Researcher: Let's begin with the surface the binder covers. The target is the DUF7662 domain-containing protein from Sphingobium lactosutens, and the binder is a nanobody.
Target sequence: MRGTEKIMAGKYEALREHLKNCKFAEFELTFAKIEMIIGGPLPKSAYTPQFWANTSDLTQPQRKAIAASGFESFLISGSKKVKFKRL
Starting design: QVQLVESGGGSVQPGGSLRLSCVVSGYTISRYNIGWFRQVPGKGLEWVSGINYFDRGTYYADSVKGRFTISQDNAKNTVYLQMNSLKPEDTAMYYCAAYDFYSSGGEPKDYWGKGTQVTVSS

Predicted starting complex, target first:
């Protein structure tokens, strides 16, 4: 049950704050921009679509943060970008 | 006006060390995310290291962990990147960047320096 994702809960609060303050309903962020926002590295699992999908287990901190901000997200395959859409 | 000015770049041989500085004006560095990015010509921007405002932790990309150390001096409003055991792969333009979650317009905003070149070669 415990893993590296648990220790990163605080940095994904930064992503929640960004999304709460964002005025646009749909946009893309690069991995580099997301790492700037969170002030820390994205894990290797961020290269999988499951990391960003909000249709699964919300115990993961990045999924919790994105859902709490009123967004869903999608990995843009092959480009190190994530699309965000306000629900 | 927020300004970020990098310094400390240069040429060194593999295994050498450099210390980058980023002096920030018009902005208190302890209130926001701040860190370092780098870019090799023809490649995308790579996050290197940062200080997270919310948990006050320092973080590193896997490629530099154990070799680079980020620190800050709040009295001088300055962020440092100590780079040890430098490799040719570390050759890049290094940028200091700060991220403001609560800018005066209410929208998040980032600020960037103009960069300082680091070259590691025989």
């Amino acid at each position: 049950m415990r893993g590296t994702e648990k220790i990163m809960a605080g940095k994904y609060e930064a992503l929640r704050e960004h999304l709460k303050n964002c005025k646009f309903a749909e946009f893309e962020l690069t991995f580099a921009k997301i790492e700037m926002i969170i002030g820390g590295p994205l894990p290797k699992s961020a290269y999988t679509p499951q990391f960003w999908a909000n249709t699964s287990d919300l115990t993961q901190p990045q999924r919790k943060a994105i859902a709490a901000s009123g967004f869903e997200s999608f990995l843009i395959s092959g480009s190190k970008k994530v699309k965000f859409k306000r629900l | 006006q927020v300004q970020l000015v990098e310094s400390g770049g240069g040429s060194v041989q593999p295994g050498g060390s450099l210390r980058l500085s980023c002096v920030v004006s018009g902005y208190t560095i302890s209130r926001y995310n701040i860190g370092w990015f780098r870019q090799v010509p023809g490649k995308g921007l790579e996050w290197v290291s940062g200080i997270n405002y919310f948990d006050r932790g320092t973080y590193y990309a896997d490629s530099v962990k154990g070799r680079f150390t980020i620190s800050q001096d709040n009295a001088k409003n300055t962020v440092y990147l100590q780079m040890n055991s430098l490799k040719p792969e570390d050759t890049a333009m290094y940028y200091c960047a700060a991220y403001d979650f609560y800018s005066s317009g209410g929208e998040p905003k980032d600020y960037w320096g103009k960069g300082t070149q680091v070259t590691v070669s025989s």
What does that surface look like?

Modeller: It is a mixed patch of helices and loops. Numbering each chain sequentially, the target's Glu13, Ala14, Glu17, His18 and Asn21 lie on helix, as do Ala32, Lys33, Glu35, Met36 and Ile37, while Gly39, Gly40 and Pro41 form a loop. So acidic, basic and greasy spots sit close together. The binder meets them mainly with CDR2 and CDR3, helped by framework residues Phe37, Trp47 and Trp112. Every structure and binding outcome we discuss comes from a prediction model, not from a laboratory measurement.

Researcher: Which direction does the predicted affinity for the target move with Phe54Ser + Asp110Tyr?

Modeller: Downward, in the prediction, so the starting design remains the best design so far. In CDR2, binder Phe54 packs against target Ala14 and Glu17. In CDR3, binder Asp110 forms a salt bridge with target Lys33 and touches Met36. Neither new side chain is placed confidently. Serine is probably too small and polar to replace phenylalanine's contact, but the swaps came together, so the blame can't be divided.

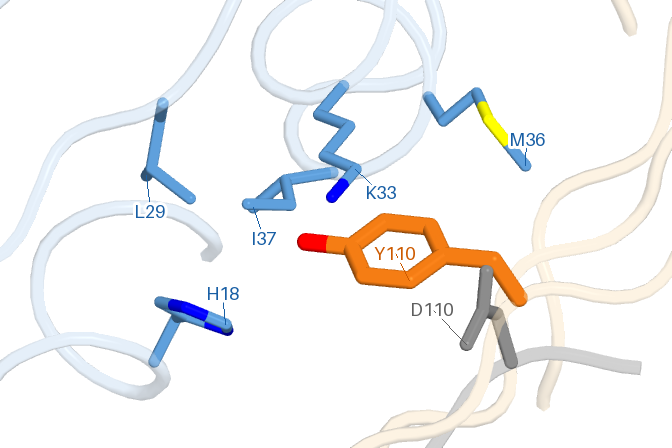
Close-up of Asp110Tyr near target residues Lys33 and Met36, with the old side chain in gray, the new one in orange and the target in blue. Each close-up shows one of several predicted models, with close polar atoms joined by dashes; the text goes by what most predictions agree on, which may be fewer bonds.

Researcher: We are deciding which designs to keep. Should the Phe54Leu + Pro108Leu candidate bind worse than the best design so far?

Modeller: Yes, it is predicted to bind worse, and it is set aside. Phe54 is the same CDR2 contact with target Ala14 and Glu17; Pro108, in CDR3, rests on His18 and Asn21. The model gives no reliable position for either leucine. Leucine is greasy but lacks an aromatic ring, which may matter at 54, though position 108 could share the cost.

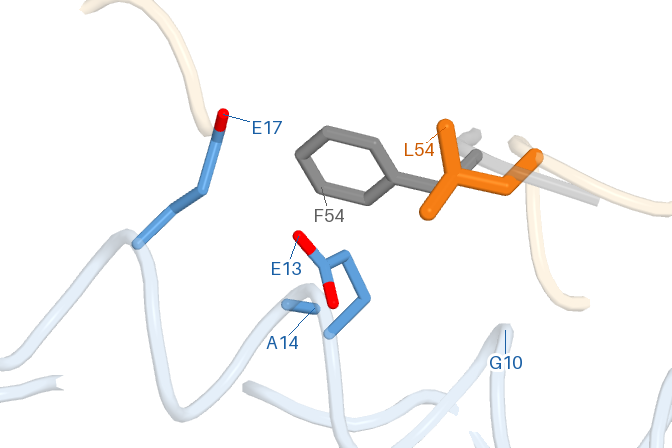
Close-up of Phe54Leu beside target residues Ala14 and Glu17.

Researcher: Quick question: does Asn33Asp + Tyr59Phe + Phe101Leu make the binder bind better?

Modeller: No, predicted binding gets far worse, and the starting design stays. In CDR1, Asn33 hydrogen-bonds to the backbone of target Met36 and Ile37. In CDR2, Tyr59 packs on Gly40 and Pro41. In CDR3, Phe101 covers Ala14, Glu17 and Ile37, and its own backbone hydrogen-bonds to Asn21. The replacements can't be placed with confidence. Leucine's smaller, non-aromatic side chain may cover less at 101, but three swaps share this result.

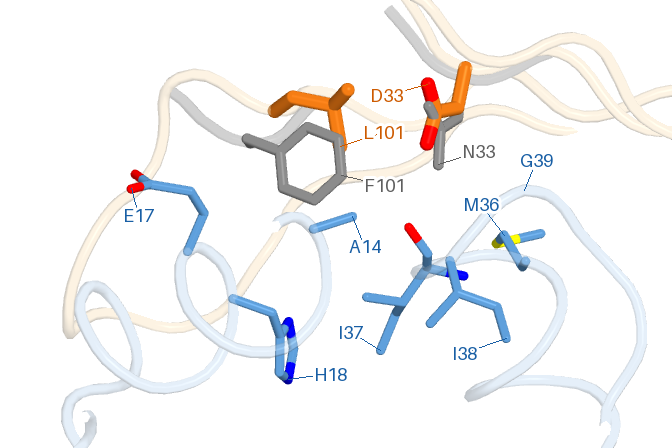
Close-up of Phe101Leu and Asn33Asp, laid onto the earlier design's pose, near target residues Ala14, Glu17, Met36 and Ile37.

Researcher: Does Tyr59Arg improve binding, or is it a liability?

Modeller: Neither; the prediction calls it neutral, and the best design so far is unchanged. Tyr59 packs on target Gly40 and Pro41. Arg59 keeps both, adds Lys11, and hydrogen-bonds to the backbone of Ile7, while binder Trp47 gains contact with Gly39. The extra reach perhaps only offsets the cost of putting a positive charge near Lys11.

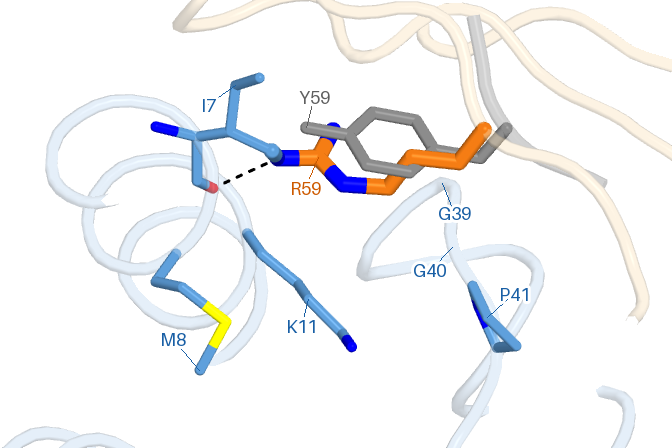
Close-up of Tyr59Arg with target residues Ile7, Lys11, Gly40 and Pro41.

Researcher: Which way does predicted affinity go with Asp55Asn + Tyr59Ile + Tyr99His?

Modeller: Downward, according to the model, so this candidate is dropped. CDR2's Asp55 makes only slight contact with target Lys11, and Tyr59 packs on Gly40 and Pro41. CDR3's Tyr99 does more: it hydrogen-bonds to His18 and packs on Met36 and Ile37. None of the new side chains has a trustworthy position. Histidine is smaller and more polar than tyrosine, a likely poorer match for Met36 and Ile37, but no swap was tested alone here.

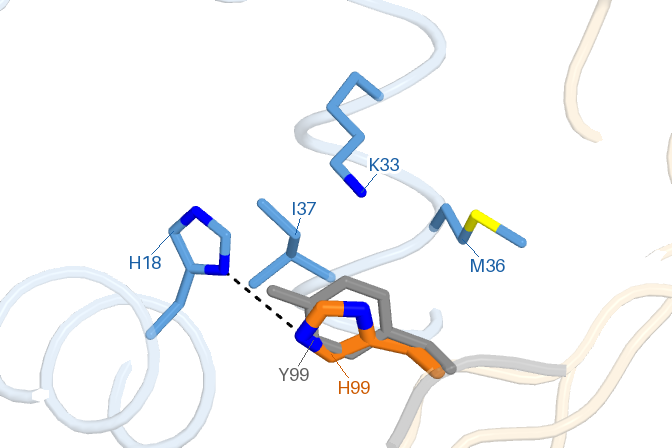
Close-up of Tyr99His near target residues His18, Met36 and Ile37.

Researcher: For the keep pile: should Asn33Thr + Ile51Arg + Tyr59Arg bind worse than the best design so far?

Modeller: No, it is predicted to bind better, and all three swaps are carried forward. Thr33 keeps the hydrogen bond to target Ile37's backbone but loses the one to Met36's. Arg51, in CDR2, only grazes Gly39, as Ile51 did. Arg59 packs on Lys11, Gly40 and Pro41 despite the like charge of Lys11. Nearby, Trp47 gains Gly39, Asn52 gains Ile38 and Asp55 gains Gly10. Since Tyr59Arg alone was neutral, the gain seems to need at least one of the other swaps; the contacts don't say which.

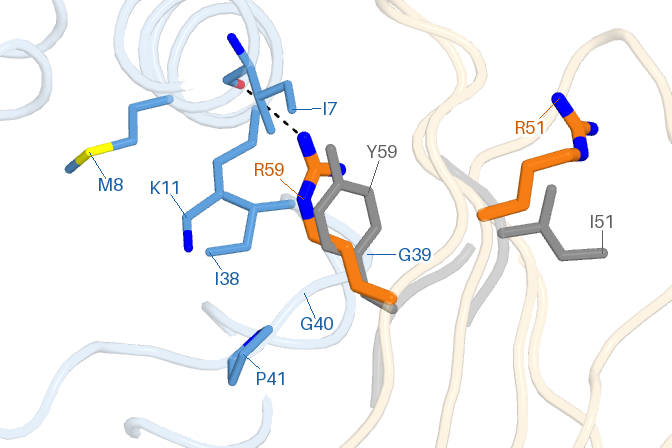
Close-up of Tyr59Arg and Ile51Arg with target residues Lys11, Gly39, Gly40 and Pro41.

Researcher: Quick one: does Asp100Ser make this binder bind better?

Modeller: No, predicted binding stays about the same, so the swap is not adopted. Position 100 is in CDR3, but neither aspartate nor serine holds a steady contact with the target. With no partner to lose, a neutral result is unsurprising.

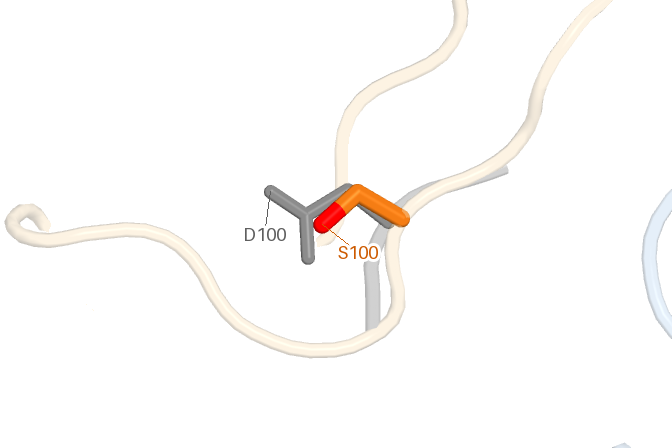
Close-up of Asp100Ser, with no target residue near enough to be drawn.

Researcher: Is Asp110Ser an improvement or a liability?

Modeller: Neither, by the prediction, and the best design so far keeps its aspartate. Asp110 pairs its charge with target Lys33 and packs on Met36. Ser110 still touches Met36 and replaces the salt bridge with a hydrogen bond to Lys33. That remaining polar contact may be enough here.

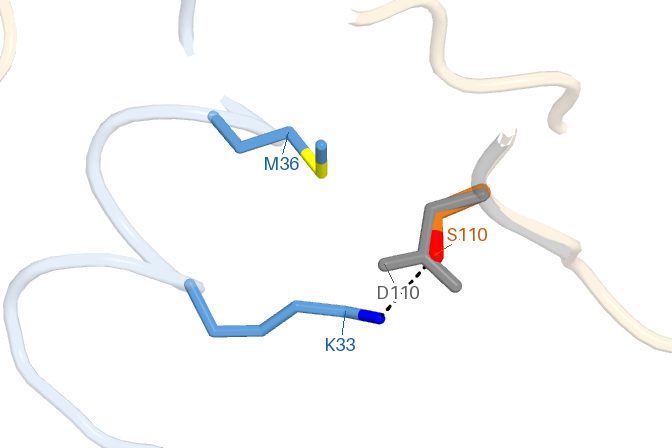
Close-up of Asp110Ser with target residues Lys33 and Met36.

Researcher: Where does predicted affinity head with Phe54Asn + Asp110Leu?

Modeller: Sharply downward in the model; the candidate is rejected. Phe54 now covers target Glu13, Ala14 and Glu17, whereas Asn54 keeps just a hydrogen bond to Glu17. Leu110 packs on Lys33 and Met36 without the salt bridge. The whole pose shifts, and Asn52 and Asp55 lose their packing on Ile38 and Gly10. Asparagine likely can't replace phenylalanine's greasy surface, though Asp110Leu may contribute too.

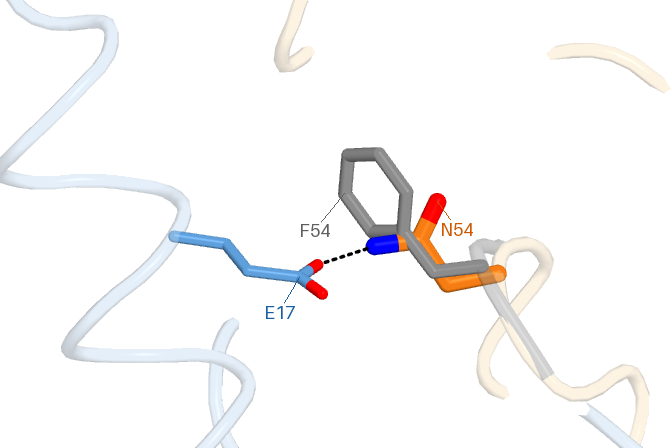
Close-up of Phe54Asn near target residue Glu17, with the old binder laid onto the new pose.

Researcher: Would you expect Tyr32Leu + Asp110Ser to bind worse than the best design so far?

Modeller: No, the model expects better binding, and both swaps are carried forward. Position 32, in CDR1, has no steady target contact before or after. Ser110 packs on target Met36, but here without the polar link to Lys33. Asp110Ser alone was neutral, so the gain points to Leu32 or to the pairing. The contacts don't explain how.

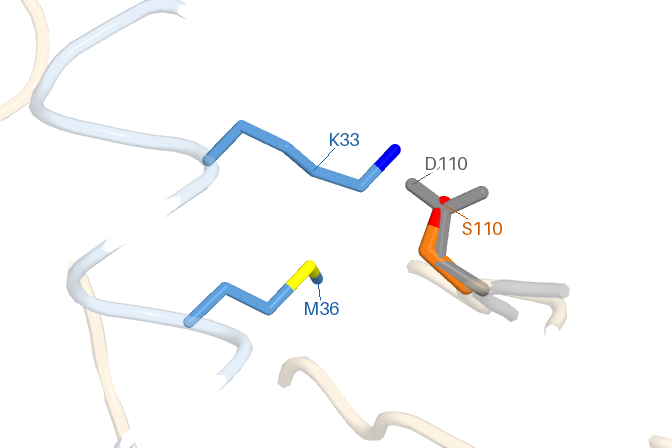
Close-up of Asp110Ser in this paired candidate, with target residues Lys33 and Met36.

Researcher: Quick question: does Arg59Gln help the binder bind the target?

Modeller: No, it is predicted to bind worse, so Arg59 stays. Gln59 still packs on target Gly40 and Pro41 but loses Lys11, and neighbouring Asn52 loses its hydrogen bond to Lys11's backbone. Glutamine's shorter side chain probably covers too little.

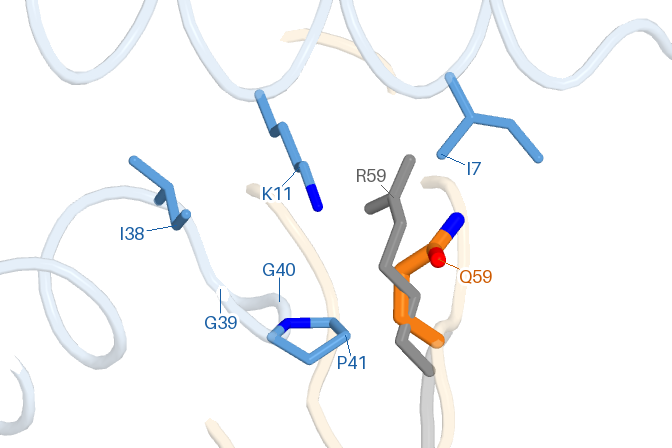
Close-up of Arg59Gln with target residues Lys11, Gly40 and Pro41.

Researcher: Arg59Asn + Gly106Asn: improvement or liability?

Modeller: A large liability in the prediction, and it goes no further. Asn59 keeps Gly40 and hydrogen-bonds to Gly39's backbone, but gives up Lys11 and Pro41. Asn52 trades its hydrogen bond to Lys11's backbone for one to Gly10's, and Pro108 loses Asn21. Position 106, in CDR3, only brushes Asn21 either way. Asparagine is shorter still than glutamine, a plausible reason, though Gly106Asn may add to the damage.

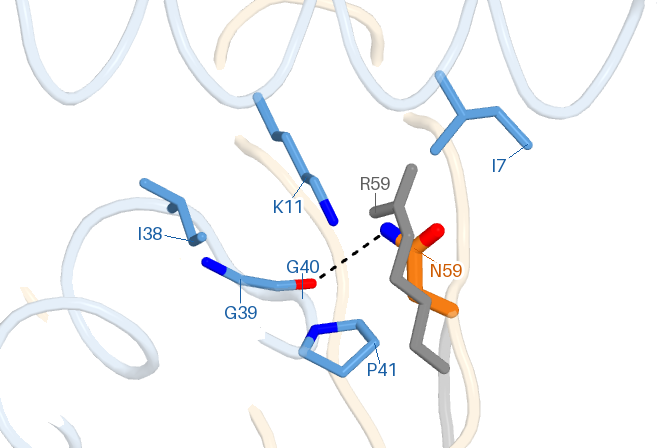
Close-up of Arg59Asn with target residues Lys11, Gly39, Gly40 and Pro41.

Researcher: In which direction does Pro108Gly move the predicted affinity?

Modeller: Upward, and the glycine is carried forward. Pro108 packs on target His18 and Asn21; Gly108, with no side chain to offer, has no steady contact. Losing contacts would not suggest a gain, so the contacts leave this result unexplained.

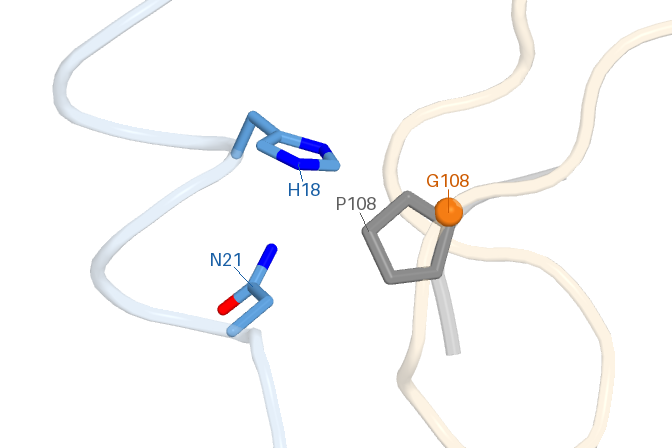
Close-up of Pro108Gly with target residues His18 and Asn21.

Researcher: Should we expect Asn52Phe to bind worse than the best design so far?

Modeller: Yes, far worse by the prediction, so Asn52 is retained. This CDR2 asparagine hydrogen-bonds to the backbone of target Lys11 and Ile38 and packs on Ile38. Phe52 finds greasy contact with Met8, Ala14 and Ile38, plus Gly39, but the pose shifts and Phe54 loses Glu13 and Glu17. Phenylalanine's side chain is bulkier and can't make those hydrogen bonds, which probably outweighs its new packing.

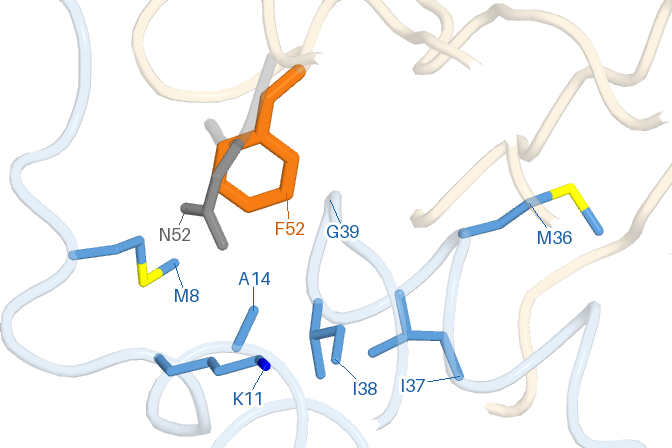
Close-up of Asn52Phe with target residues Met8, Lys11, Ala14 and Ile38.

Researcher: Quick check: does Thr33Trp make binding better?

Modeller: No, the model has it binding far worse, and Thr33 stays. Threonine sits lightly against target Met36, Ile37, Ile38 and Gly39. Trp33 packs firmly on Met36 and Gly39, yet the pose shifts: Arg59 loses Lys11 and Pro41, and Phe101 loses Ala14. Tryptophan is probably too large for this spot.

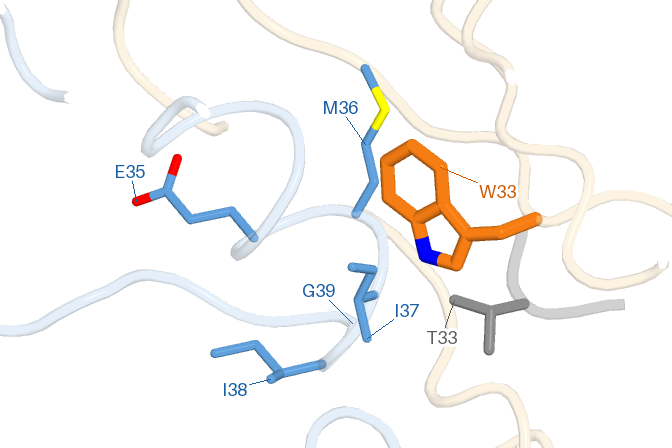
Close-up of Thr33Trp with target residues Met36, Ile37, Ile38 and Gly39.

Researcher: Does Phe54Asn + Tyr102Asn improve binding, or is it a liability?

Modeller: It's a severe liability in the prediction, and it is discarded. Asn54 keeps target Ala14 and hydrogen-bonds to Glu17, but loses Glu13. In CDR3, Tyr102 both packs on and hydrogen-bonds to Glu17; Asn102 has no steady contact. Phe101's backbone also loses its bond to Asn21. Two small polar side chains likely leave too much aromatic contact unreplaced, though the shares are unknown.

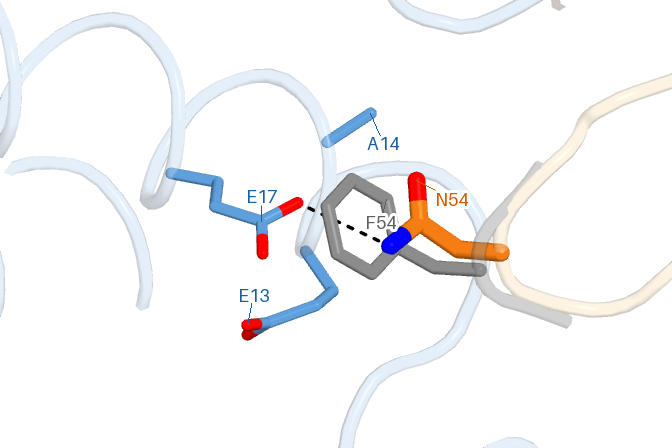
Close-up of Phe54Asn with target residues Glu13, Ala14 and Glu17.

Researcher: And which direction for Asp55Ser + Phe101Pro?

Modeller: Steeply downward, the model says, so neither swap is kept. Phe101 packs on target Ala14, Glu17, His18 and Ile37 and bonds to Asn21 through its backbone; Pro101 merely skims Asn21. Tyr102 then loses Glu17, and Glu107 loses Lys23. Ser55 loosens its hold on Gly10. Proline's smaller, non-aromatic side chain is the likelier problem, but Asp55Ser isn't excluded.

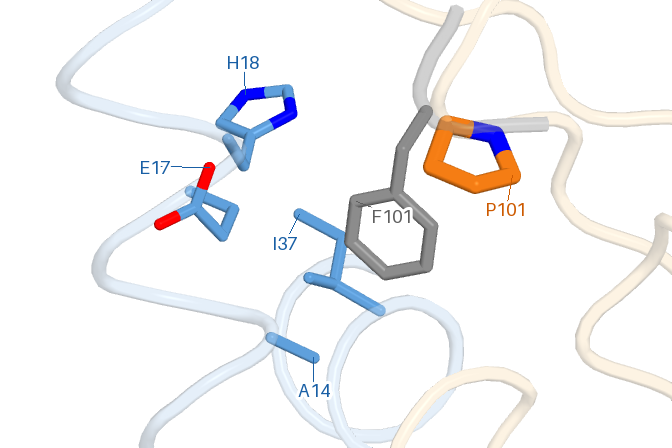
Close-up of Phe101Pro with target residues Ala14, Glu17, His18 and Ile37.

Researcher: Would Asp55Glu + Gly105Val + Ser110Thr rank as a worse binder than the best design so far?

Modeller: Yes, it is predicted to bind worse, and it is not kept. Glu55 swaps packing on target Gly10 for faint contact with Gly10, Lys11 and Ile38. Val105, in CDR3, only brushes Lys23, as glycine did. Thr110 keeps Met36 but loses the hydrogen bond to Lys33. Elsewhere, Arg59 loses Pro41 and Phe101 loses Ala14 and His18. Glutamate's extra length may fit poorly at 55, but the three effects can't be separated.

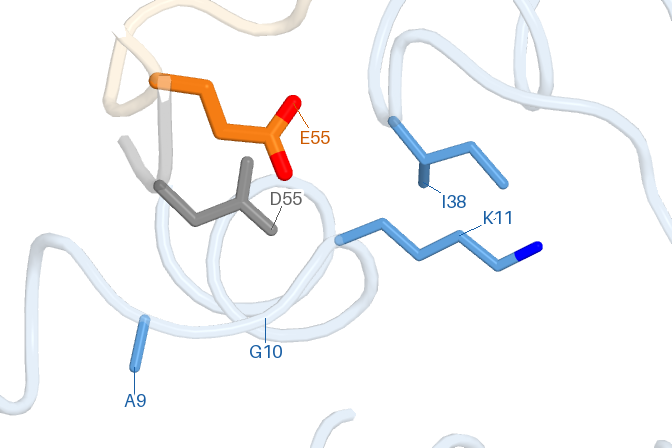
Close-up of Asp55Glu with target residues Gly10, Lys11 and Ile38.

Researcher: Which design is the overall best, then?

Modeller: The one that took up Pro108Gly. Against the start it carries Tyr32Leu, Asn33Thr, Ile51Arg, Tyr59Arg, Pro108Gly and Asp110Ser. It is predicted to bind far better than the starting design, with moderate confidence in its modelled interface.
Final design: QVQLVESGGGSVQPGGSLRLSCVVSGYTISRLTIGWFRQVPGKGLEWVSGRNYFDRGTRYADSVKGRFTISQDNAKNTVYLQMNSLKPEDTAMYYCAAYDFYSSGGEGKSYWGKGTQVTVSS

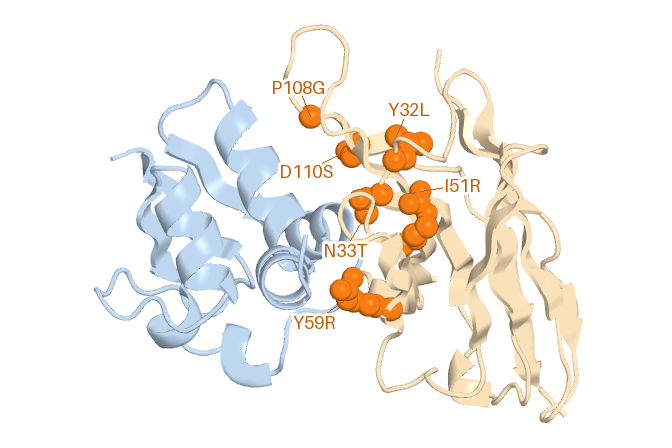
The whole final complex, with the target in pale blue, the binder in pale orange and the side chains that differ from the start as orange spheres.

Researcher: What does this target want from a binder?

Modeller: The predictions favor aromatic side chains at 54 and 101, over target Ala14 and Glu17. Every replacement tried there lost ground, though always alongside other swaps. Tyr99 and Tyr102 also look worth keeping, for contacts with His18 and Glu17 respectively, with the same caveat.

Asn52 has clearer support: a side chain that hydrogen-bonds to the backbone of Lys11 and Ile38 is favored over a bulky greasy one. At 59, a long side chain reaching Lys11, Gly40 and Pro41 suits the final design; glutamine alone is predicted to be worse. Position 33 favors something small, such as threonine, over tryptophan.

Position 110 is more forgiving: aspartate and serine came out alike when compared directly, so a salt bridge to Lys33 seems optional. Gly108 is favored even without contacts, a reminder that counting contacts isn't enough. What to avoid is small polar replacements for the aromatics, shortened side chains at 59, and bulk at 33 or 52 that shifts the pose.